# Reshaping a minibinder against a DinB family protein

Target, a DinB family protein from Flavobacteriales: MVRSTEGERMYGLFEDLYAGTPWLGVNIMSNLRTITASKAAARPLENCNTIWEIVHHMIRWRENVLKRVQDNVLETPQHNYIQEVVDTSLEAWQATLEELKNNQSDWKSFLESVTEQDLHKMYEPNRQDYYKHIHGILQHDAYHLGQIILLLKFV

Starting minibinder, 86 residues: HHHDDDDEENEELFEEFFEEMAEVFKPHHEVKDDEEADKNARRIAEKYGIDPEDLLDFLDEVRKSSPSDAYDLFQDFMLEMREFFQ

This is the structural model for those sequences.
């Protein structure tokens, strides 16, 4: 019932990294919403994922972790959520970004109501608590944002 | 059927327009930045034969919005403007 103070702090960090002013000085939306679908689909480095593949991977892990911290047990993904993009139109790119926006909204709703008790719950398959999962997906976003920004220098 | 060279040239022009607008788009703006953005928007409108009020109205809408909403507005506006390049 009572929102956790740590939940409030994590909400702020989540919003900053998404489209705000995080301490690290870059945000996800400024690097994704301002590029063309052609750049998102480009494979400038042969052995690396495209920006679009990384974004799919981020969205799928965000969905997975949100379900975990909402008391669901999930199977391990077989391909680490890496998926080739077939439709590379601007409309498809915007649909991908809309998925991310909808997922961000779901995370905001969860973080607005998360309690201190919720943060101490355990996800039994990996024996990590919900707090670690939530911080983990925030770190995962920042890690992949770094990869996206690097790839943008080559497209 | 006739989508050929004209479609590709129009898409290239649109992508150039997109990138120029991305440089002008300032969702985390300060008031002093608004005059420079408006000036650049007028230059872009002239370059592509667009009514400058369309670009200026967009920038005004961005200024009234949260940064998160502004990024969505940018995408929606670019889709709408793409029609002018068809």
């Amino acid at each position: 019932m009572v929102r956790s103070t740590e939940g409030e702090r994590m909400y702020g960090l989540f919003e900053d990294l998404y489209a705000g002013t995080p301490w690290l000085g870059v945000n996800i939306m400024s690097n994704l919403r301002t590029i063309t679908a052609s750049k998102a689909a480009a494979r400038p480095l042969e052995n690396c994922n495209t920006i679009w593949e990384i974004v799919h991977h981020m969205i799928r892990w965000r969905e997975n972790v949100l379900k975990r911290v909402q008391d669901n047990v999930l199977e391990t993904p077989q391909h680490n959520y890496i998926q080739e993009v077939v439709d590379t139109s601007l409309e498809a790119w915007q649909a991908t970004l809309e998925e991310l926006k909808n997922n961000q909204s779901d995370w905001k709703s969860f973080l607005e109501s998360v309690t201190e008790q919720d943060l101490h719950k355990m996800y039994e398959p990996n024996r990590q608590d919900y707090y670690k999962h939530i911080h983990g997906i925030l770190q995962h976003d920042a890690y992949h944002l770094g990869q996206i920004i690097l790839l943008l220098k080559f497209v | 059927h006739h989508h050929d060279d004209d479609d590709e040239e129009n898409e290239e022009l649109f992508e150039e327009f997109f990138e120029e607008m991305a440089e002008v788009f300032k969702p985390h703006h300060e008031v002093k930045d608004d005059e420079e953005a408006d000036k650049n928007a007028r230059r872009i409108a002239e370059k592509y034969g667009i009514d400058p009020e369309d670009l200026l109205d967009f920038l005004d809408e961005v200024r009234k919005s949260s940064p998160s909403d502004a990024y969505d507005l940018f995408q929606d506006f670019m889709l709408e403007m793409r029609e002018f390049f068809q």

The site includes the target's loop residues A19 and R33 to T36, along with helical residues such as M29, S30, S38, K39, L90, Q94 and K101. The binder meets it with helices 1 and 4. All structures here are computed, as is every verdict on whether a change strengthens, weakens or maintains binding.

## 1. F18R and Y71H

F18R in helix 1 and Y71H in helix 4 bring a large predicted loss. F18 originally lies against target T34, I35 and T36, and Y71 against target A19, M29, S30 and R33. The candidate cannot be placed reliably, perhaps because a charged chain and a smaller, polar ring cover these surfaces poorly. The starting design remains the running best.

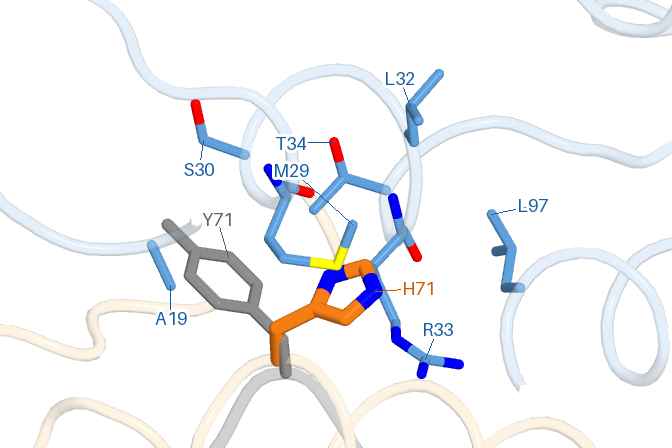
Y71H laid onto the earlier pose near target A19, M29, S30 and R33, with the old side chain gray, the new one orange and target residues blue. These views use one predicted model apiece and draw its polar contacts as dashes; the text counts only contacts that most of the models share.

## 2. F74M and Q75Y

Together, F74M and Q75Y in helix 4 are predicted to diminish binding. F74 rests on target R33 and T34, while Q75 hydrogen-bonds to target Q94 and the R33 backbone. The new pose is uncertain, so neither change can be singled out, and both are dropped.

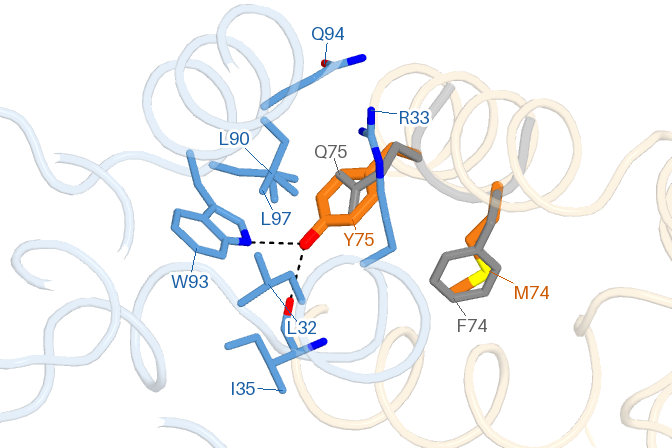
Q75Y and F74M near target R33, W93, Q94 and L97.

## 3. Y71W and Q75F

The helix 4 pair Y71W and Q75F is predicted to be beneficial. F75 gives up glutamine's hydrogen bonds but spreads across target R33, L90, W93, Q94 and L97, plausibly burying a largely nonpolar patch. W71 keeps target M29, S30 and R33, leaving A19 to binder S68. Although binder F25 and H28 lose their contacts, this candidate becomes the running best.

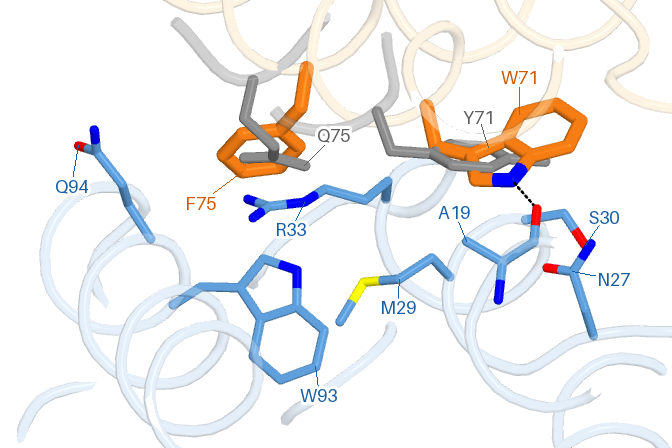
Q75F and Y71W among target M29, S30, R33, W93 and Q94.

## 4. E23N and W71F

Combining E23N in helix 1 with W71F gives a predicted loss. Binder position 23 has no lasting target contact in either form. F71 retains tryptophan's partners and takes over target A19 from binder S68, while binder A22 and F25 gain contact with target T34. These contacts do not explain the loss, and the running best stands.

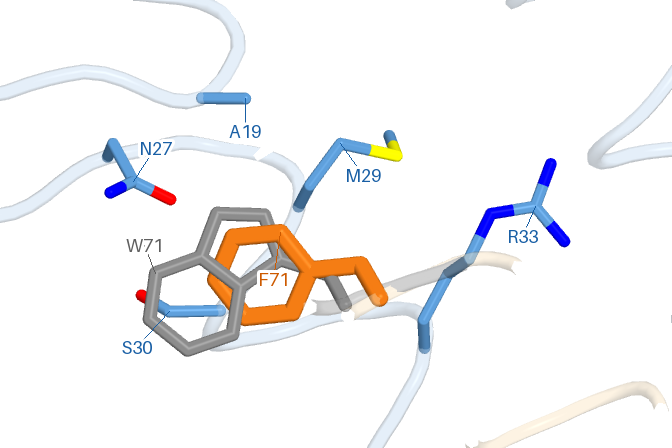
W71F beside target A19, M29, S30 and R33.

## 5. S68A and W71Y

S68A and W71Y, both in helix 4, are predicted to boost binding. A68 only grazes target A19, where serine packed, and the restored tyrosine meets target M29, S30 and R33 as tryptophan did. No added contact accounts for the gain, though alanine's preference for helices could contribute. The new running best carries A68, Y71 and F75.

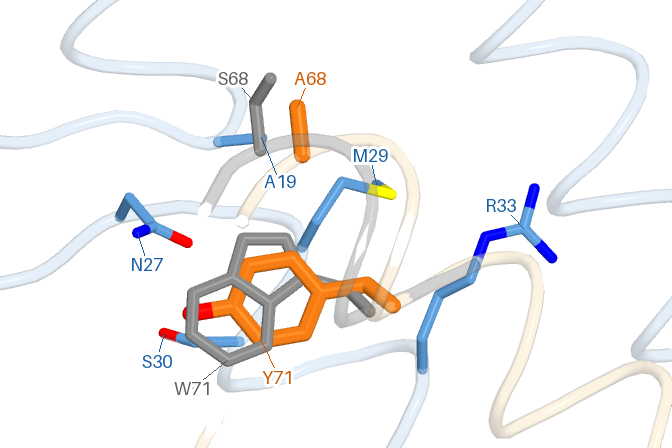
W71Y and S68A near target A19, M29, S30 and R33.

## 6. D72E and F75I

In helix 4, D72E with F75I is predicted to be strongly deleterious. E72 preserves the salt bridges to target R33 and K101 but loses aspartate's packing against them. I75 reaches only target R33 and Q94, leaving L90, W93 and L97. The branched chain seems a poor substitute for the ring, though D72E may share responsibility. Neither is kept.

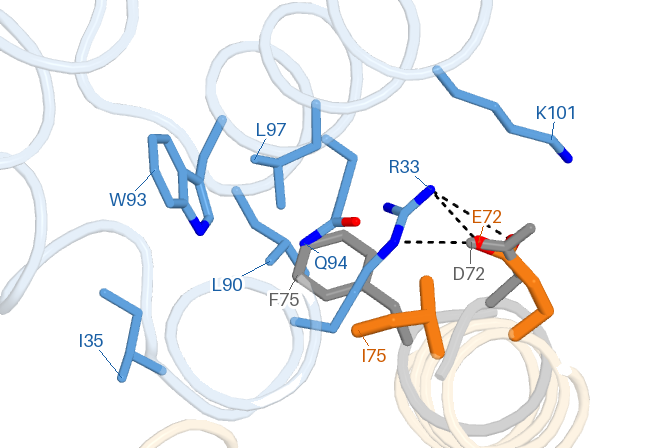
F75I and D72E near target R33, W93, L97 and K101.

## 7. Y71T and D72E

Pairing Y71T with D72E produces a large predicted loss, leaving the running best in place. No dependable pose emerges. Threonine is probably too short to span target M29, S30 and R33 as tyrosine does, but the longer acid at binder position 72 is again a possible contributor.

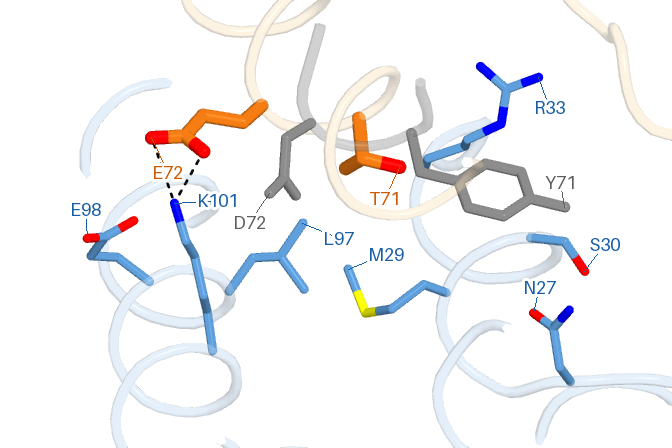
Y71T and D72E near target M29, S30, R33 and K101.

## 8. A68G and F75A

A68G and F75A in helix 4 are predicted to be deleterious. G68, like alanine, just brushes target A19. A75 touches target R33 and makes a backbone hydrogen bond to Q94, but no longer covers L90, W93 or L97. Lost burial and glycine's flexibility are both plausible costs, and the pair is set aside.

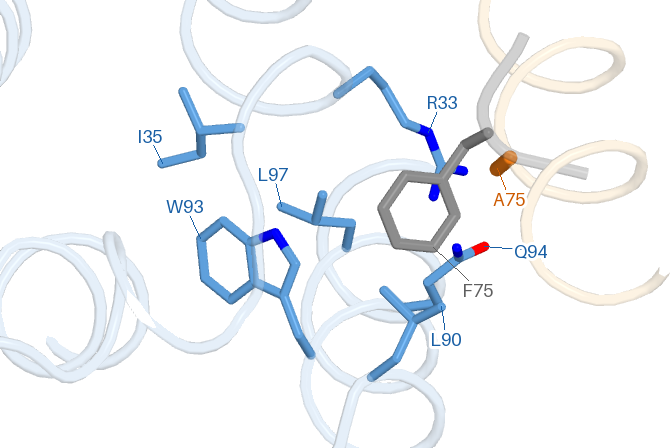
F75A facing target R33, L90, W93 and L97.

## 9. E15D and A68G

With E15D in helix 1 and A68G, the result is a predicted loss. D15 still packs against target T36 and hydrogen-bonds to S38, G68 still skims target A19, and binder K26 gains target T34. The contacts offer no explanation, although both replacements generally favor helices less than the originals. The running best is unchanged.

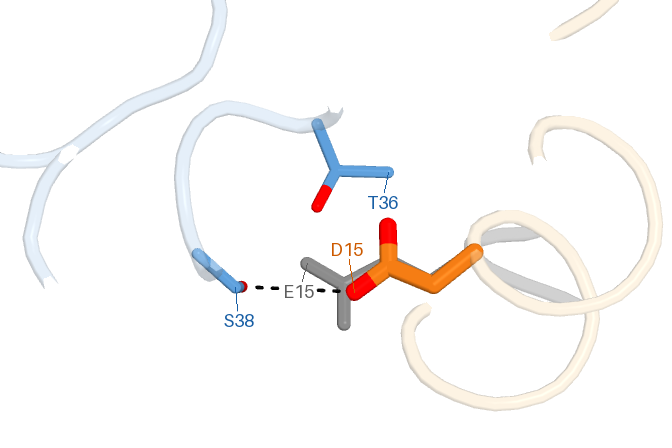
E15D beside target T36 and S38.

## 10. F18W and R82Y

F18W in helix 1 and R82Y in helix 4 are predicted to diminish binding sharply. In the running best, R82 leans on target L90 and forms a salt bridge with E91, which tyrosine cannot make. Tryptophan may also be too bulky for the place F18 occupies along target T34 to T36. The pose is unresolved, and both changes are discarded.

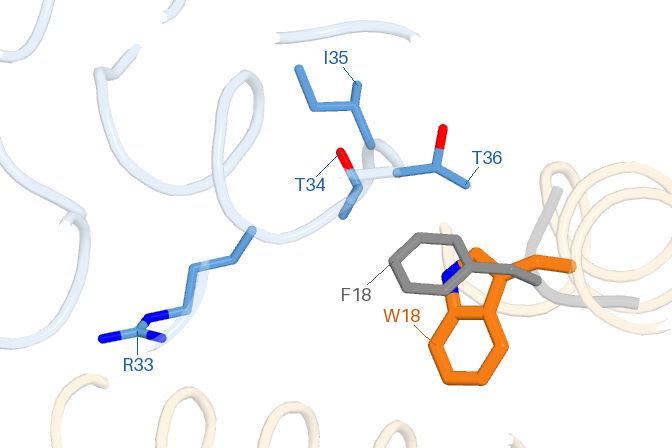
F18W laid onto the earlier pose beside target T34, I35 and T36.

## 11. E19D and R82Y

E19D in helix 1, combined with R82Y, is predicted to be neutral. D19 maintains the salt bridge to target K39, and binder E15 adds a hydrogen bond to target T36. Y82 keeps target L90 but loses the E91 bridge. Its tolerance here suggests that F18W drove the previous loss. The running best stays.

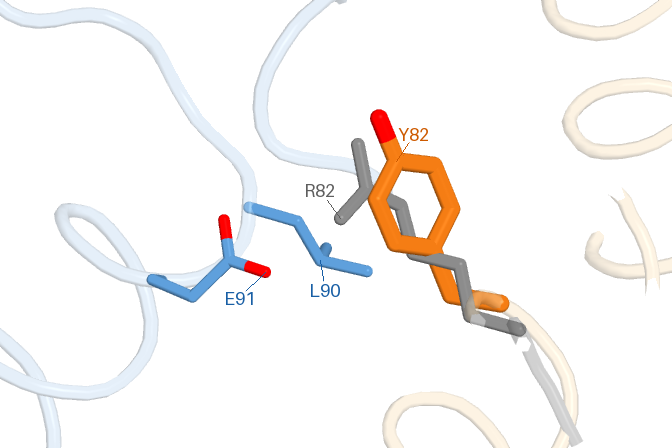
R82Y beside target L90 and E91.

## 12. F14K and F18S

The helix 1 changes F14K and F18S lead to a large predicted loss. They remove the rings that cover target L90 and T34 to T36, and the model finds no trustworthy arrangement. A charged lysine and a small serine probably cannot replace that nonpolar surface. Both phenylalanines are retained.

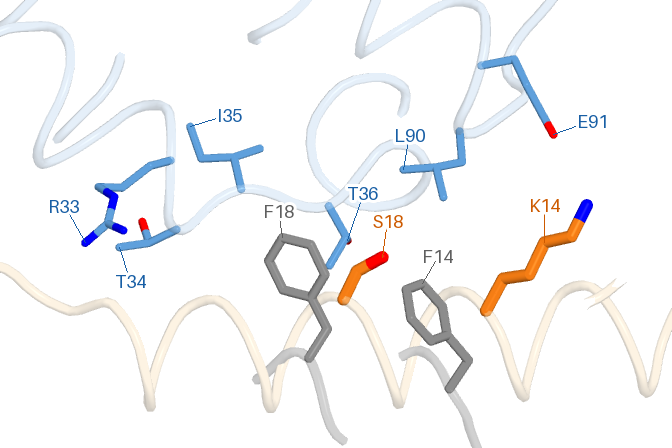
F18S and F14K near target T34, I35, T36 and L90.

## 13. D72Y and R82T

D72Y and R82T in helix 4 are predicted to be highly deleterious, and neither is adopted. The binder's placement is uncertain, but neutral side chains cannot sustain the salt bridges from D72 to target R33 and K101, or from R82 to target E91. Since candidate 11 tolerates losing the latter, D72Y is the likelier cause.

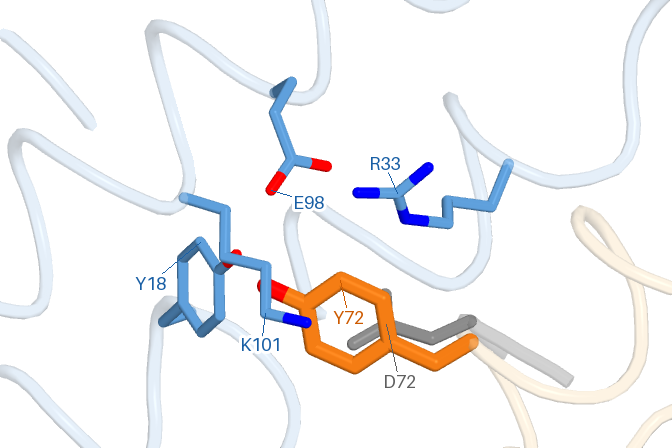
D72Y laid onto the earlier pose near target R33, E98 and K101.

## 14. F18L and F75L

Making F18L and F75L together yields a large predicted loss. Leucine keeps both positions hydrophobic, yet no reliable complex results. The target's T34 to T36 stretch, its W93 and L97 patch, or both may need the breadth of a flat ring. The running best keeps F18 and F75.

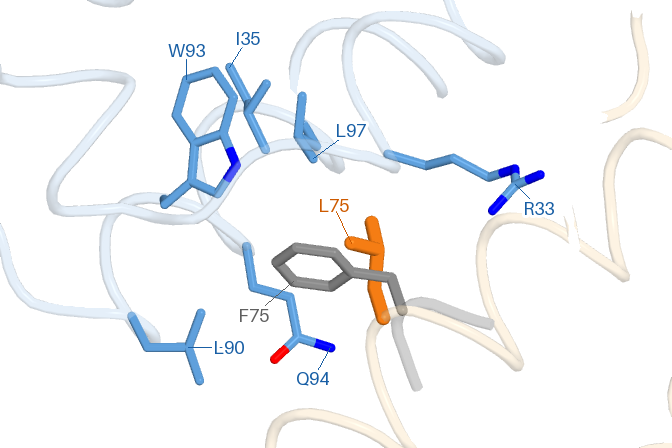
F75L near target R33, L90, W93 and L97.

## 15. F14A and F25I

F14A and F25I in helix 1 are predicted to diminish binding greatly. A14 loses target L90 and I25 loses target T34, suggesting that the smaller side chains fall short. Binder F74 also leaves T34, and D72 comes near the like-charged target E98. New contacts from binder K26 to target T34 and binder D76 to target Q94 appear insufficient, and the candidate is dropped.

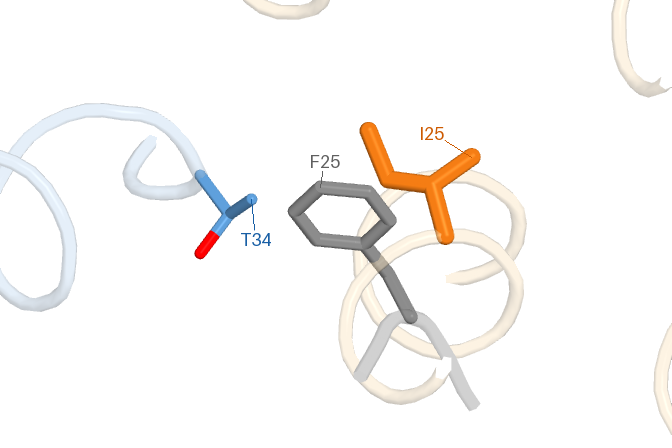
F25I near target T34.

## 16. F18Y and L79F

F18Y in helix 1 with L79F in helix 4 gives a predicted loss. Y18 keeps phenylalanine's packing and adds hydrogen bonds to the backbone of target R33 and I35. F79 holds target L90 but trades Q94 for E91, and binder D72 stops packing on target R33. The hydrogen bonds may not repay burying a hydroxyl, or the larger F79 may fit poorly. Neither carries forward.

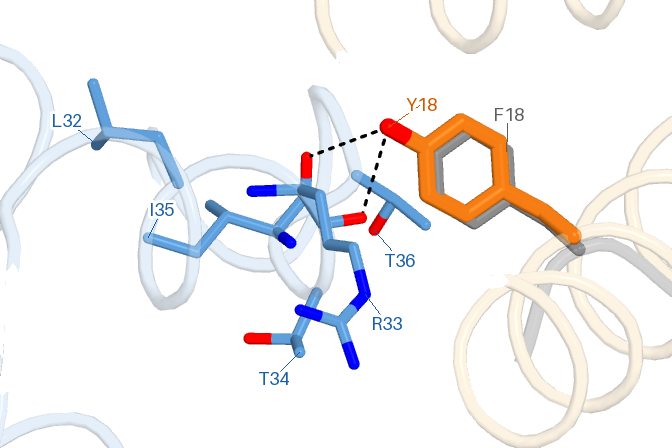
F18Y beside target R33, T34, I35 and T36.

## 17. E19D and P27T

E19D and P27T in helix 1 deliver a predicted gain. D19 keeps the bridge to target K39, and position 27 makes no persistent target contact before or after. Nearby, binder K26 now packs against target T34 and hydrogen-bonds to the S30 backbone, while binder E30 also hydrogen-bonds to target S30. Since E19D was part of a neutral pair earlier, removing proline may be what lets this segment settle. Both changes enter the running best.

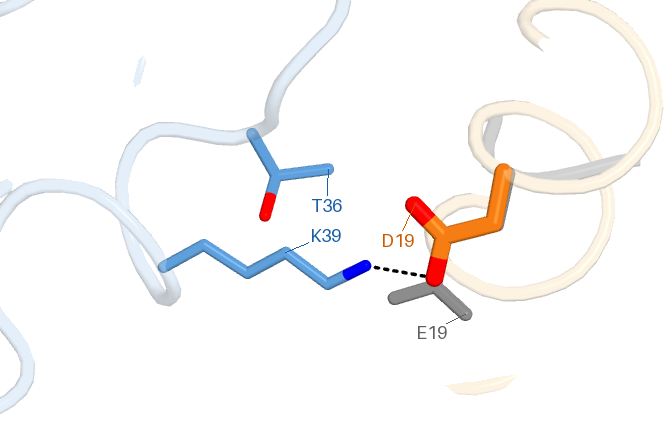
E19D near target T36 and K39.

## 18. E23K and R82K

The combination of E23K and R82K is predicted to be neutral. Binder position 23 in helix 1 still has no stable target partner. In helix 4, K82 keeps the salt bridge to target E91 but loses L90, while binder E15 gains a hydrogen bond to target T36. Both positions appear tolerant of these changes, and the running best holds.

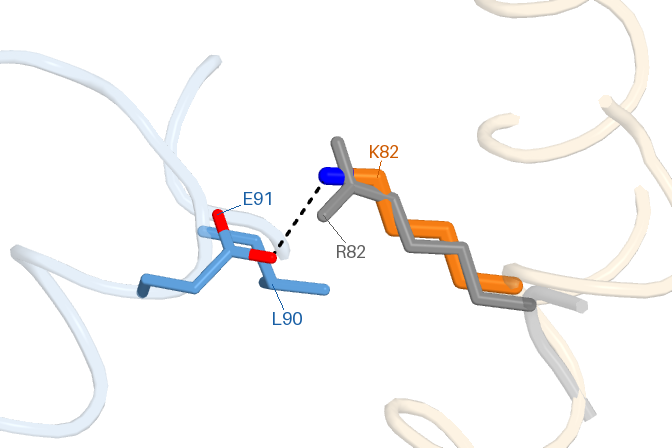
R82K beside target L90 and E91.

## The final design

Candidate 17 is the best overall: HHHDDDDEENEELFEEFFDEMAEVFKTHHEVKDDEEADKNARRIAEKYGIDPEDLLDFLDEVRKSSPADAYDLFFDFMLEMREFFQ

It differs from the start by E19D, P27T, S68A and Q75F. Its modelled interface is confident, and its predicted binding is far better than that of the starting design.

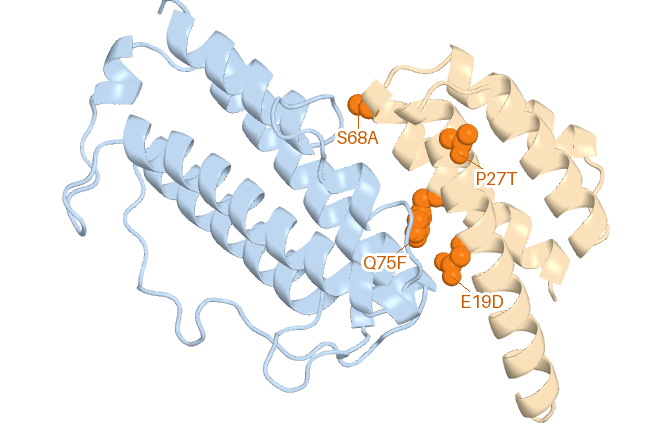
The final complex, with the target pale blue, the binder pale orange and side chains that differ from the start as orange spheres.

## What the predictions favor

Because changes come in pairs, preferences at individual positions remain inferences. The predictions favor an aromatic core: binder F75 over target L90, W93 and L97, F18 along target T34 to T36, and Y71 across target M29, S30 and R33. Binder F14 and L79 add nonpolar cover on target L90, as F25 and F74 do on target T34.

Around that core, they favor D72 bridging target R33 and K101, an acid at binder position 19 facing target K39, and E15 hydrogen-bonding to target S38. Alanine at 68 and threonine at 27 accompany predicted gains, the latter with binder K26 and E30 reaching target S30. Position 82 is more permissive, accepting tyrosine or lysine in neutral candidates.

The predictions argue against shrinking the core rings, placing glycine at 68, or replacing D72, even with glutamate. Another aromatic is no safe substitute either: every candidate that replaces F18 or F75, including those with tyrosine or tryptophan at 18, is predicted to bind less well.